# Substitutions in a minibinder against a Methanotorris DUF473 protein

The target is a DUF473 domain-containing protein from Methanotorris.

Target sequence: MRIIALAGISPHALSELIKNHIKTLNLKSADNLLALKSVDVGDFVFITSVVKDDIIPGTEGIIGRIRKISIIHQKTPPEVSEERECVVGKVQIEMIGFGTCVDIAEMEVLSPLILDVVMKSIY

Starting minibinder: MKEFSKEMREILEKLKEGVKKGEVDEKFLERLYEEAKKLSETDQLILSRVVEEILNADPKIFKNN

The predicted pose of the binder on its target:
């Protein structure tokens, strides 16, 4: 199946998703924010702790279904915080199962990462 | 799967081209952000995050003008 990837997701977040079968991720990277702009509620995603540039055929991850999406603007005055994060993507994921990347369908800078994946198991 | 708006795609393509040519200077960004005023607020914020990551990854881009 051809699927958008959410890359570099913390192992802790993946562990919670596996344990609870549902979790809301807080995404801040440019790559993951661009991915969120390319998906809708009900779409499938491939979720991995492997960073975008390191994903290759054989990379394993979670296949999830999007339940909710929001992109939230958080303004923090520069003088109050050293963090300059003005945007966070929140995505609620329902775990469908485990999958394996079998090919890189599209990989380009400033574009969503699209993979061909096969379902390994359903839980 | 959704596609980006036409305006956002055009802006991202200009940014890609500027990075490839090493032409992402202050004037380039001023023009880019002026064009970006047509975007939704969300897309403007995402573009700012994209530019921030590009500048942090290769600060030497500005030296090649």
């Amino acid at each position: 199946m051809r699927i958008i990837a959410l890359a570099g997701i913390s192992p802790h977040a993946l562990s919670e998703l596996i344990k609870n079968h549902i979790k809301t991720l807080n995404l801040k990277s440019a790559d993951n924010l661009l991915a969120l702009k390319s998906v809708d509620v009900g779409d499938f995603v491939f979720i991995t702790s492997v960073v975008k540039d390191d994903i290759i055929p054989g990379t394993e991850g979670i296949i999830g279904r999007i339940r909710k999406i929001s992109i939230i603007h958080q303004k923090t005055p520069p003088e109050v915080s050293e963090e300059r994060e003005c945007v966070v993507g929140k995505v609620q994921i329902e775990m469908i199962g485990f999958g394996t990347c079998v090919d890189i369908a599209e990989m380009e800078v400033l574009s969503p990462l699209i993979l061909d994946v096969v379902m390994k198991s359903i839980y | 799967m959704k596609e980006f708006s036409k305006e956002m795609r055009e802006i991202l393509e200009k940014l890609k081209e500027g990075v490839k040519k090493g032409e992402v200077d202050e004037k380039f960004l001023e023009r880019l952000y002026e064009e970006a005023k047509k975007l939704s607020e969300t897309d403007q914020l995402i573009l700012s995050r994209v530019v921030e990551e590009i500048l942090n990854a290769d600060p030497k881009i500005f030296k090649n003008n």

All structures and binding outcomes here are computed predictions, not measurements.

## Binder helix 3 and the N-terminal loop

The first mutant changes the binder by K16E/G18A/L45E/V50Q, and predicted binding falls far below that of the starting design. In the starting design, binder K16 forms a salt bridge with target E108, L45 lies against target H73 and V87, and V50 meets target A30, L34 and L110. Binder G18 has no steady contact.

The mutant cannot be placed reliably on the target, so its contacts are unknown. Reversing a paired charge and putting polar groups against mostly nonpolar surface could both hurt. The starting design remains the current lead.

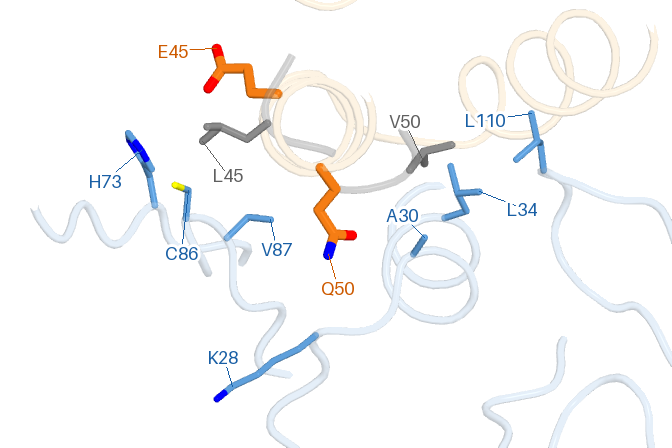
V50Q and L45E are overlaid on the starting pose near target A30, L34, H73, V87 and L110, with old side chains gray, new ones orange and target residues blue. Throughout, dashed lines are the polar contacts of just the one model drawn; only those that persist from model to model count as bonds in the text.

According to the prediction, K2L/R49L makes the binder far worse at holding the target. Binder K2, in the N-terminal loop, has a salt bridge to target D40 and a backbone-to-backbone hydrogen bond with target S38. Binder R49, on helix 3, hydrogen bonds to the backbone of target K28 and V87. Leucine can supply neither the charge nor the side-chain hydrogen bonds, which may be why no dependable complex emerges.

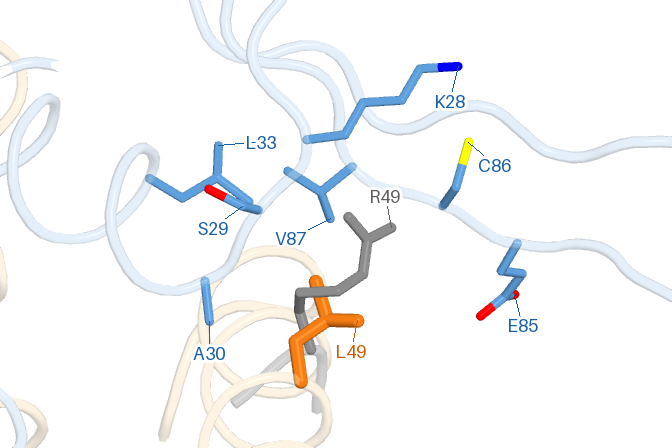
R49L is shown with target K28, A30, L33 and V87.

After F4M/L12K/K16R/R49Q, the binder is predicted to hold on about as tightly as the current lead. Binder F4 rests against target L34, K37 and P112, whereas M4 only grazes target L110 and S111. Binder Q49 keeps the hydrogen bond to target K28 but gives up target L33 and V87.

On binder helix 1, R16 preserves the salt bridge to target E108, and K12 adds its own, plus a hydrogen bond to target S111. Gains there may offset losses elsewhere. None of these substitutions is kept.

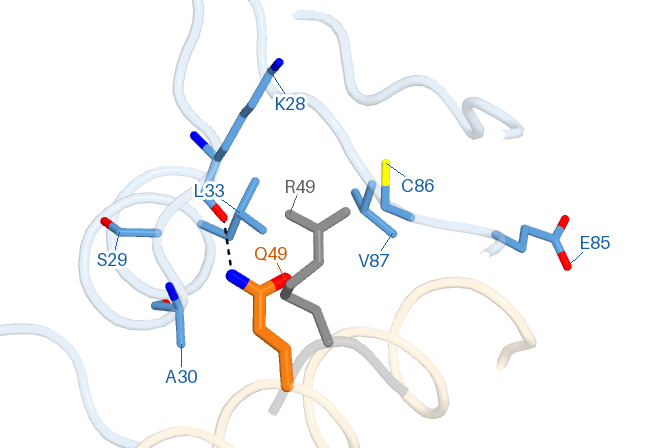
R49Q is shown beside target K28, A30, L33 and V87.

F4W/I46D/R49M/V50F is worth a look, because it severely impairs modelled binding. Binder I46 normally sits against target L33 and K37, and aspartate would bring a charge to that partly nonpolar spot. Binder positions 4 and 50 both grow beside target L34, while M49 lacks arginine's hydrogen-bond donors. Charge burial and crowding are plausible causes, but the mutant's placement is too uncertain to check.

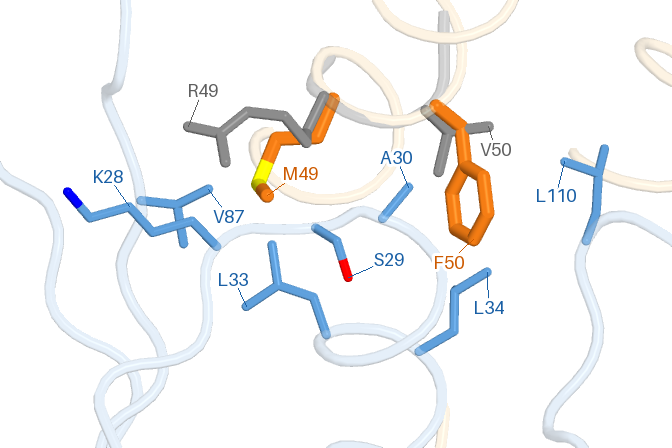
R49M and V50F are overlaid on the lead's pose near target A30, L33, L34, V87 and L110.

Swapping in K2I/E52R is expected to leave a much weaker binder. Isoleucine cannot replace the salt bridge from binder K2 to target D40. Binder E52 only brushes target R84, though an arginine there could repel it. No trustworthy structure is available to separate these explanations.

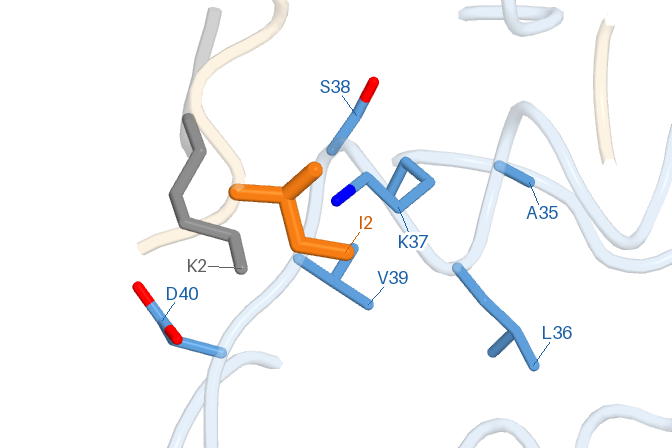
K2I is overlaid on the lead's pose beside target K37, S38 and D40.

Bearing M1E/K2W, the binder is predicted to bind far less strongly. Binder M1 covers target I4 and I114, a hydrophobic patch ill suited to glutamate, and tryptophan offers target D40 no positive charge. The complex is again unresolved. The recurring cost points toward binder K2, although it is never changed alone.

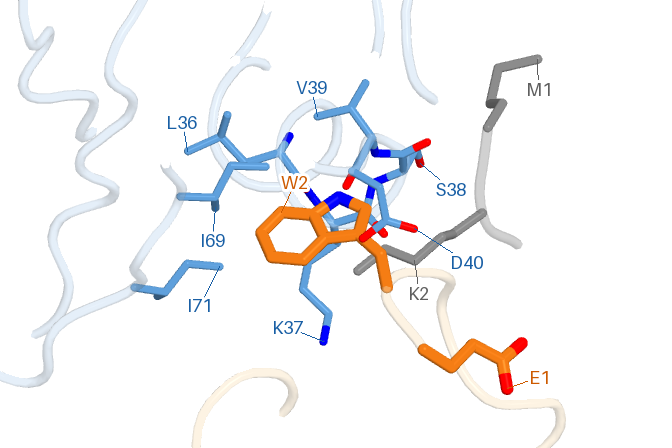
K2W and M1E are overlaid on the lead's pose near target K37, S38, V39 and D40.

The next mutant carries E13K/E23L/V50K/N65E, and what follows is a large predicted loss of binding. Of these binder positions, only 50 steadily touches the target. A long, charged lysine among target A30, L34 and L110 is therefore the main suspect, though there is no reliable bound arrangement to confirm it.

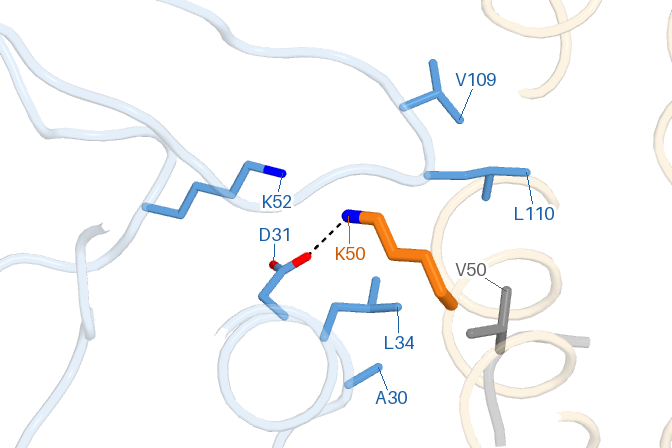
V50K is shown with target A30, L34 and L110.

By the prediction, F4R/E52L makes the binder worse at holding the target. Binder R4 still meets target P112 and gains a hydrogen bond to the backbone of target L110, but loses the phenylalanine's contacts with target L34 and K37. Binder L52 has no steady partner. The new hydrogen bond seems not to repay the lost packing, and the starting design still leads.

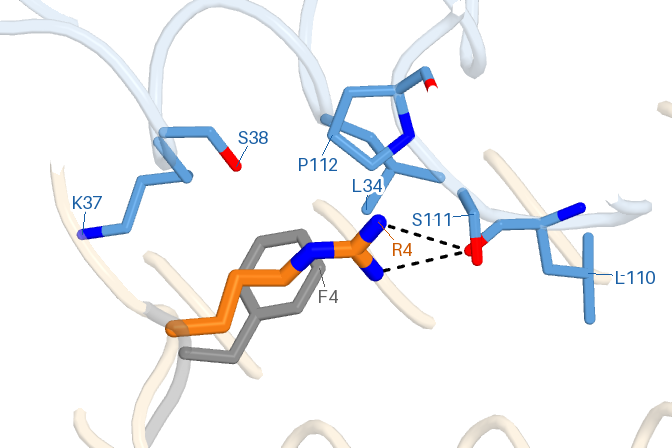
F4R is shown among target L34, K37, L110 and P112.

After E41K/V50G, the modelled binder holds on more tightly than the current lead. Binder E41 has no steady contact, but K41 lies against target H73 and forms a salt bridge with target E85. Binder T42 also gains a hydrogen bond to target H73. Binder G50 gives up valine's packing and only skims target A30 and L110.

The new charge pair is an attractive explanation, and removing a side chain may also let helix 3 settle differently. Their shares cannot be separated. This mutant becomes the current lead.

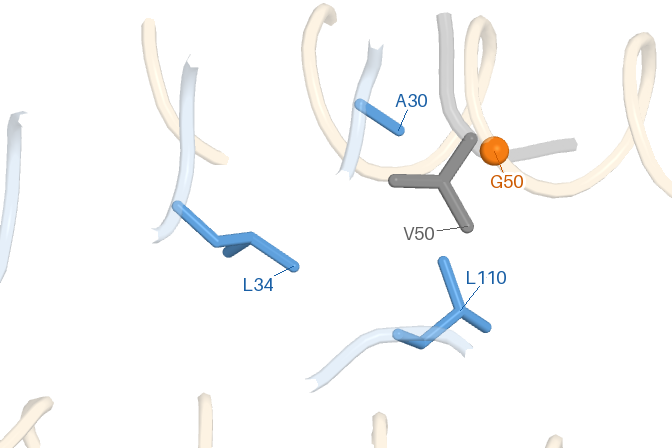
V50G is shown facing target A30, L34 and L110.

## Around the target's E108 to P112 loop

F4W/K16E deserves a look, because it impairs predicted binding. Binder W4 retains phenylalanine's partners and adds a hydrogen bond to target S38. In the current lead, binder K16 pairs with target E108 and hydrogen bonds to target S111, while E16 loses these interactions and brings like charges together. Binder T42 also loses contact with target I71. The charge reversal looks the likelier cause, although a cost from tryptophan is not excluded.

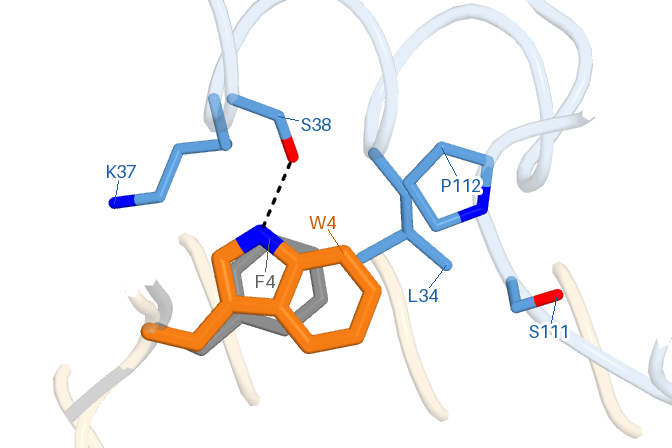
F4W is shown with target L34, K37, S38, S111 and P112.

Swapping in L12E/E52P leaves a far weaker binder in the prediction. Binder L12 touches target L110, and glutamate would replace that hydrophobic contact with a negative charge near target E108. Proline removes the salt bridge that binder E52 now makes with target R84 and may distort helix 3. Both ideas are inferences, since the mutant finds no well-defined position.

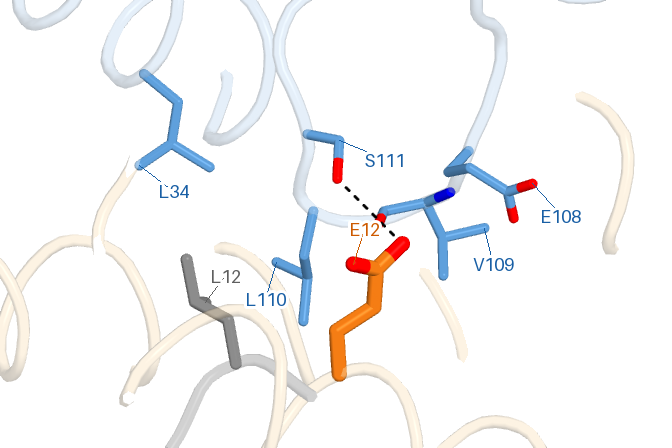
L12E is shown near target L34, E108 and L110.

Bearing G18A/R31E/G50K/L55F, the binder is computed to bind much less strongly. Binder positions 18, 31 and 55 have no steady target contact, whereas G50 lies close to target A30 and L110. The new contacts cannot be read with confidence, but lysine at binder position 50 again accompanies a large loss, suggesting little room there for bulk or charge.

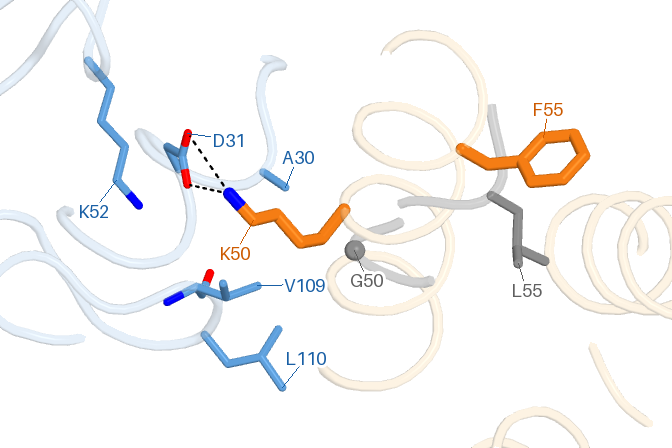
G50K and L55F are shown with target A30, D31, V109 and L110.

## The binder helices against the target's helix and strands

The binder is next changed by L12V/R49M, with essentially no net effect on predicted binding. Binder V12 keeps leucine's contact with target L110. Binder R49, which in this lead simply rests on target A30, gives way to a methionine lying against target L33, C86 and V87. Meanwhile binder L15 and K16 lose their packing with target L110. Arginine thus appears replaceable at position 49, but the current lead stays as it is.

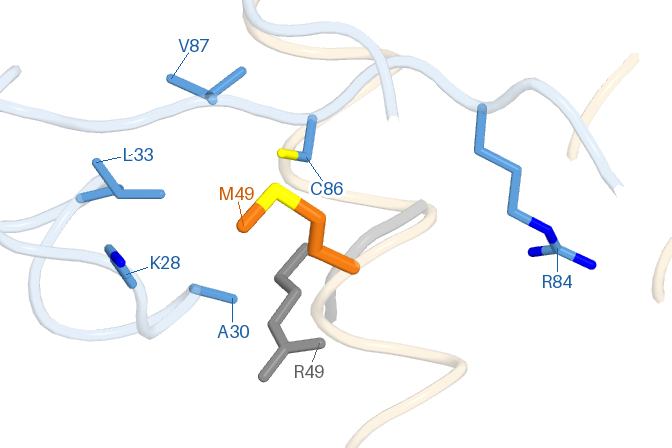
R49M is shown among target A30, L33, C86 and V87.

According to the prediction, K41H/T42N/I46Q/E53D makes the binder far worse at holding the target. A mostly neutral histidine would weaken binder K41's pairing with target E85, and asparagine alters the residue meeting target I71 and H73. Glutamine puts a polar amide where binder I46 fits against target L33, L34 and K37, while D53 shortens the side chain reaching the backbone of target A30. With no credible complex to inspect, the blame cannot be divided.

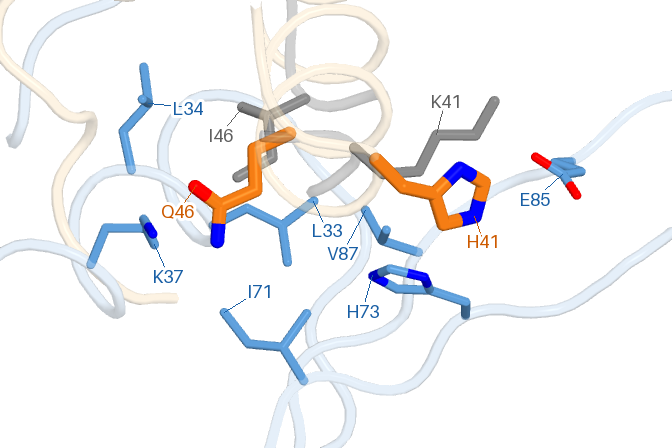
I46Q and K41H are overlaid on the lead's pose near target L33, L34, K37, H73 and E85.

After M8F/E53D, the binder is expected to hold on more tightly than the current lead. Binder M8 hardly reaches target L34, but F8 sits against both L34 and K37 of the target, a surface that binder F4 also uses. Binder D53 keeps the hydrogen bond to the backbone of target A30 and drops glutamate's contact with target S29.

Better filling by the aromatic ring is a plausible reason, though it is not isolated. The result also suggests that E53D alone does not explain the previous mutant's loss. Both substitutions join the current lead.

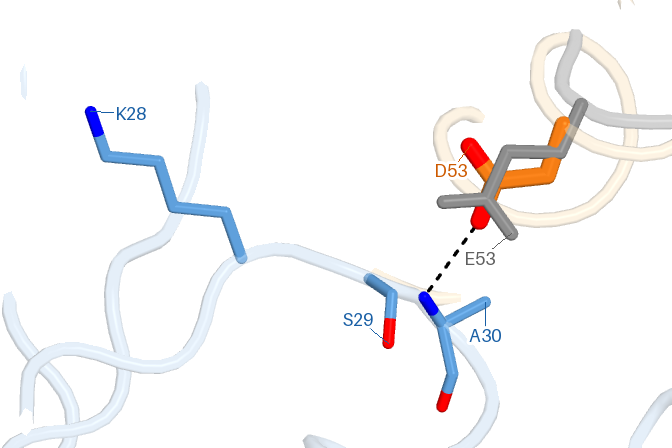
E53D is shown beside target K28, S29 and A30.

V19I/L47I/N56R/F62Y is worth a look, because it improves modelled binding. None of the old side chains steadily contacts the target, and among the new ones only binder I19 even brushes it, at target L110. Elsewhere, binder I46 gains target I71 and V87, binder T42 trades its hydrogen bond to target H73 for packing, and binder E52 loses its salt bridge to target R84.

Direct contacts do not explain the gain, though a small repositioning of helix 3 might. These substitutions are carried forward.

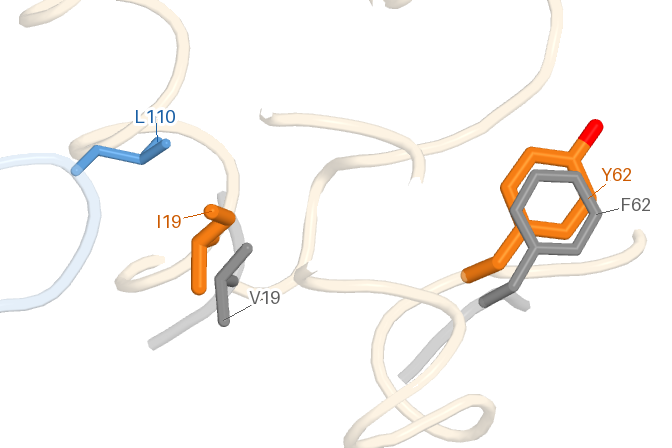
V19I and F62Y are shown with target L110.

## The interface as a whole

The best design is this last mutant, which differs from the start by M8F/V19I/E41K/L47I/V50G/E53D/N56R/F62Y. It is predicted to bind far better than the starting design, with a confidently modelled interface.

Final sequence: MKEFSKEFREILEKLKEGIKKGEVDEKFLERLYEEAKKLSKTDQLIISRGVEDILRADPKIYKNN

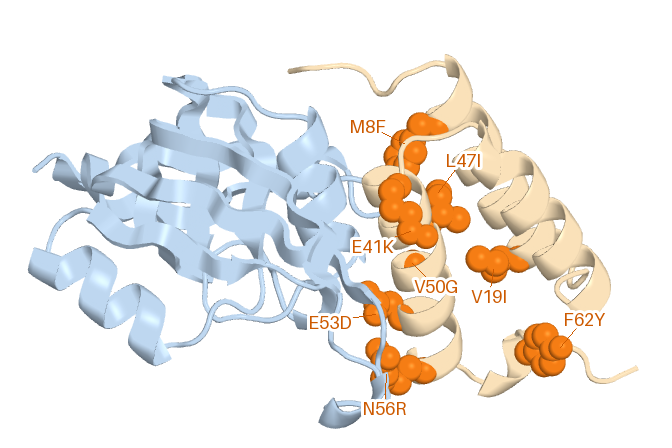
The final complex is shown with the target pale blue, the binder pale orange and the side chains that differ from the start as orange spheres.

The predictions favor a hydrophobic center. Binder F4 and F8 cover target L34 and K37, binder L45 and I46 meet the surface around target L33, I71, H73 and V87, and binder L15 and I54 contact target L110. Binder M1 adds a nonpolar contact with target I4 and I114. Binder position 50 does best when small: glycine or valine is accommodated, while every mutant with glutamine, phenylalanine or lysine there fares far worse.

Around that center, the predictions favor complementary charges: binder K2 with target D40, lysine or arginine at binder 16 with target E108, binder K41 with target E85, and binder D43 with target K37. An acidic side chain at binder 53 hydrogen bonds to the backbone of target A30. Binder position 49 is more permissive, accepting glutamine or methionine in some combinations.

The changes to avoid are removing binder K2, placing acids at binder 12 or 16, putting polar or charged residues at binder 1, 4, 45 or 46, and introducing proline into helix 3. Since every mutant combines substitutions, each of these preferences is an inference from the predicted trends.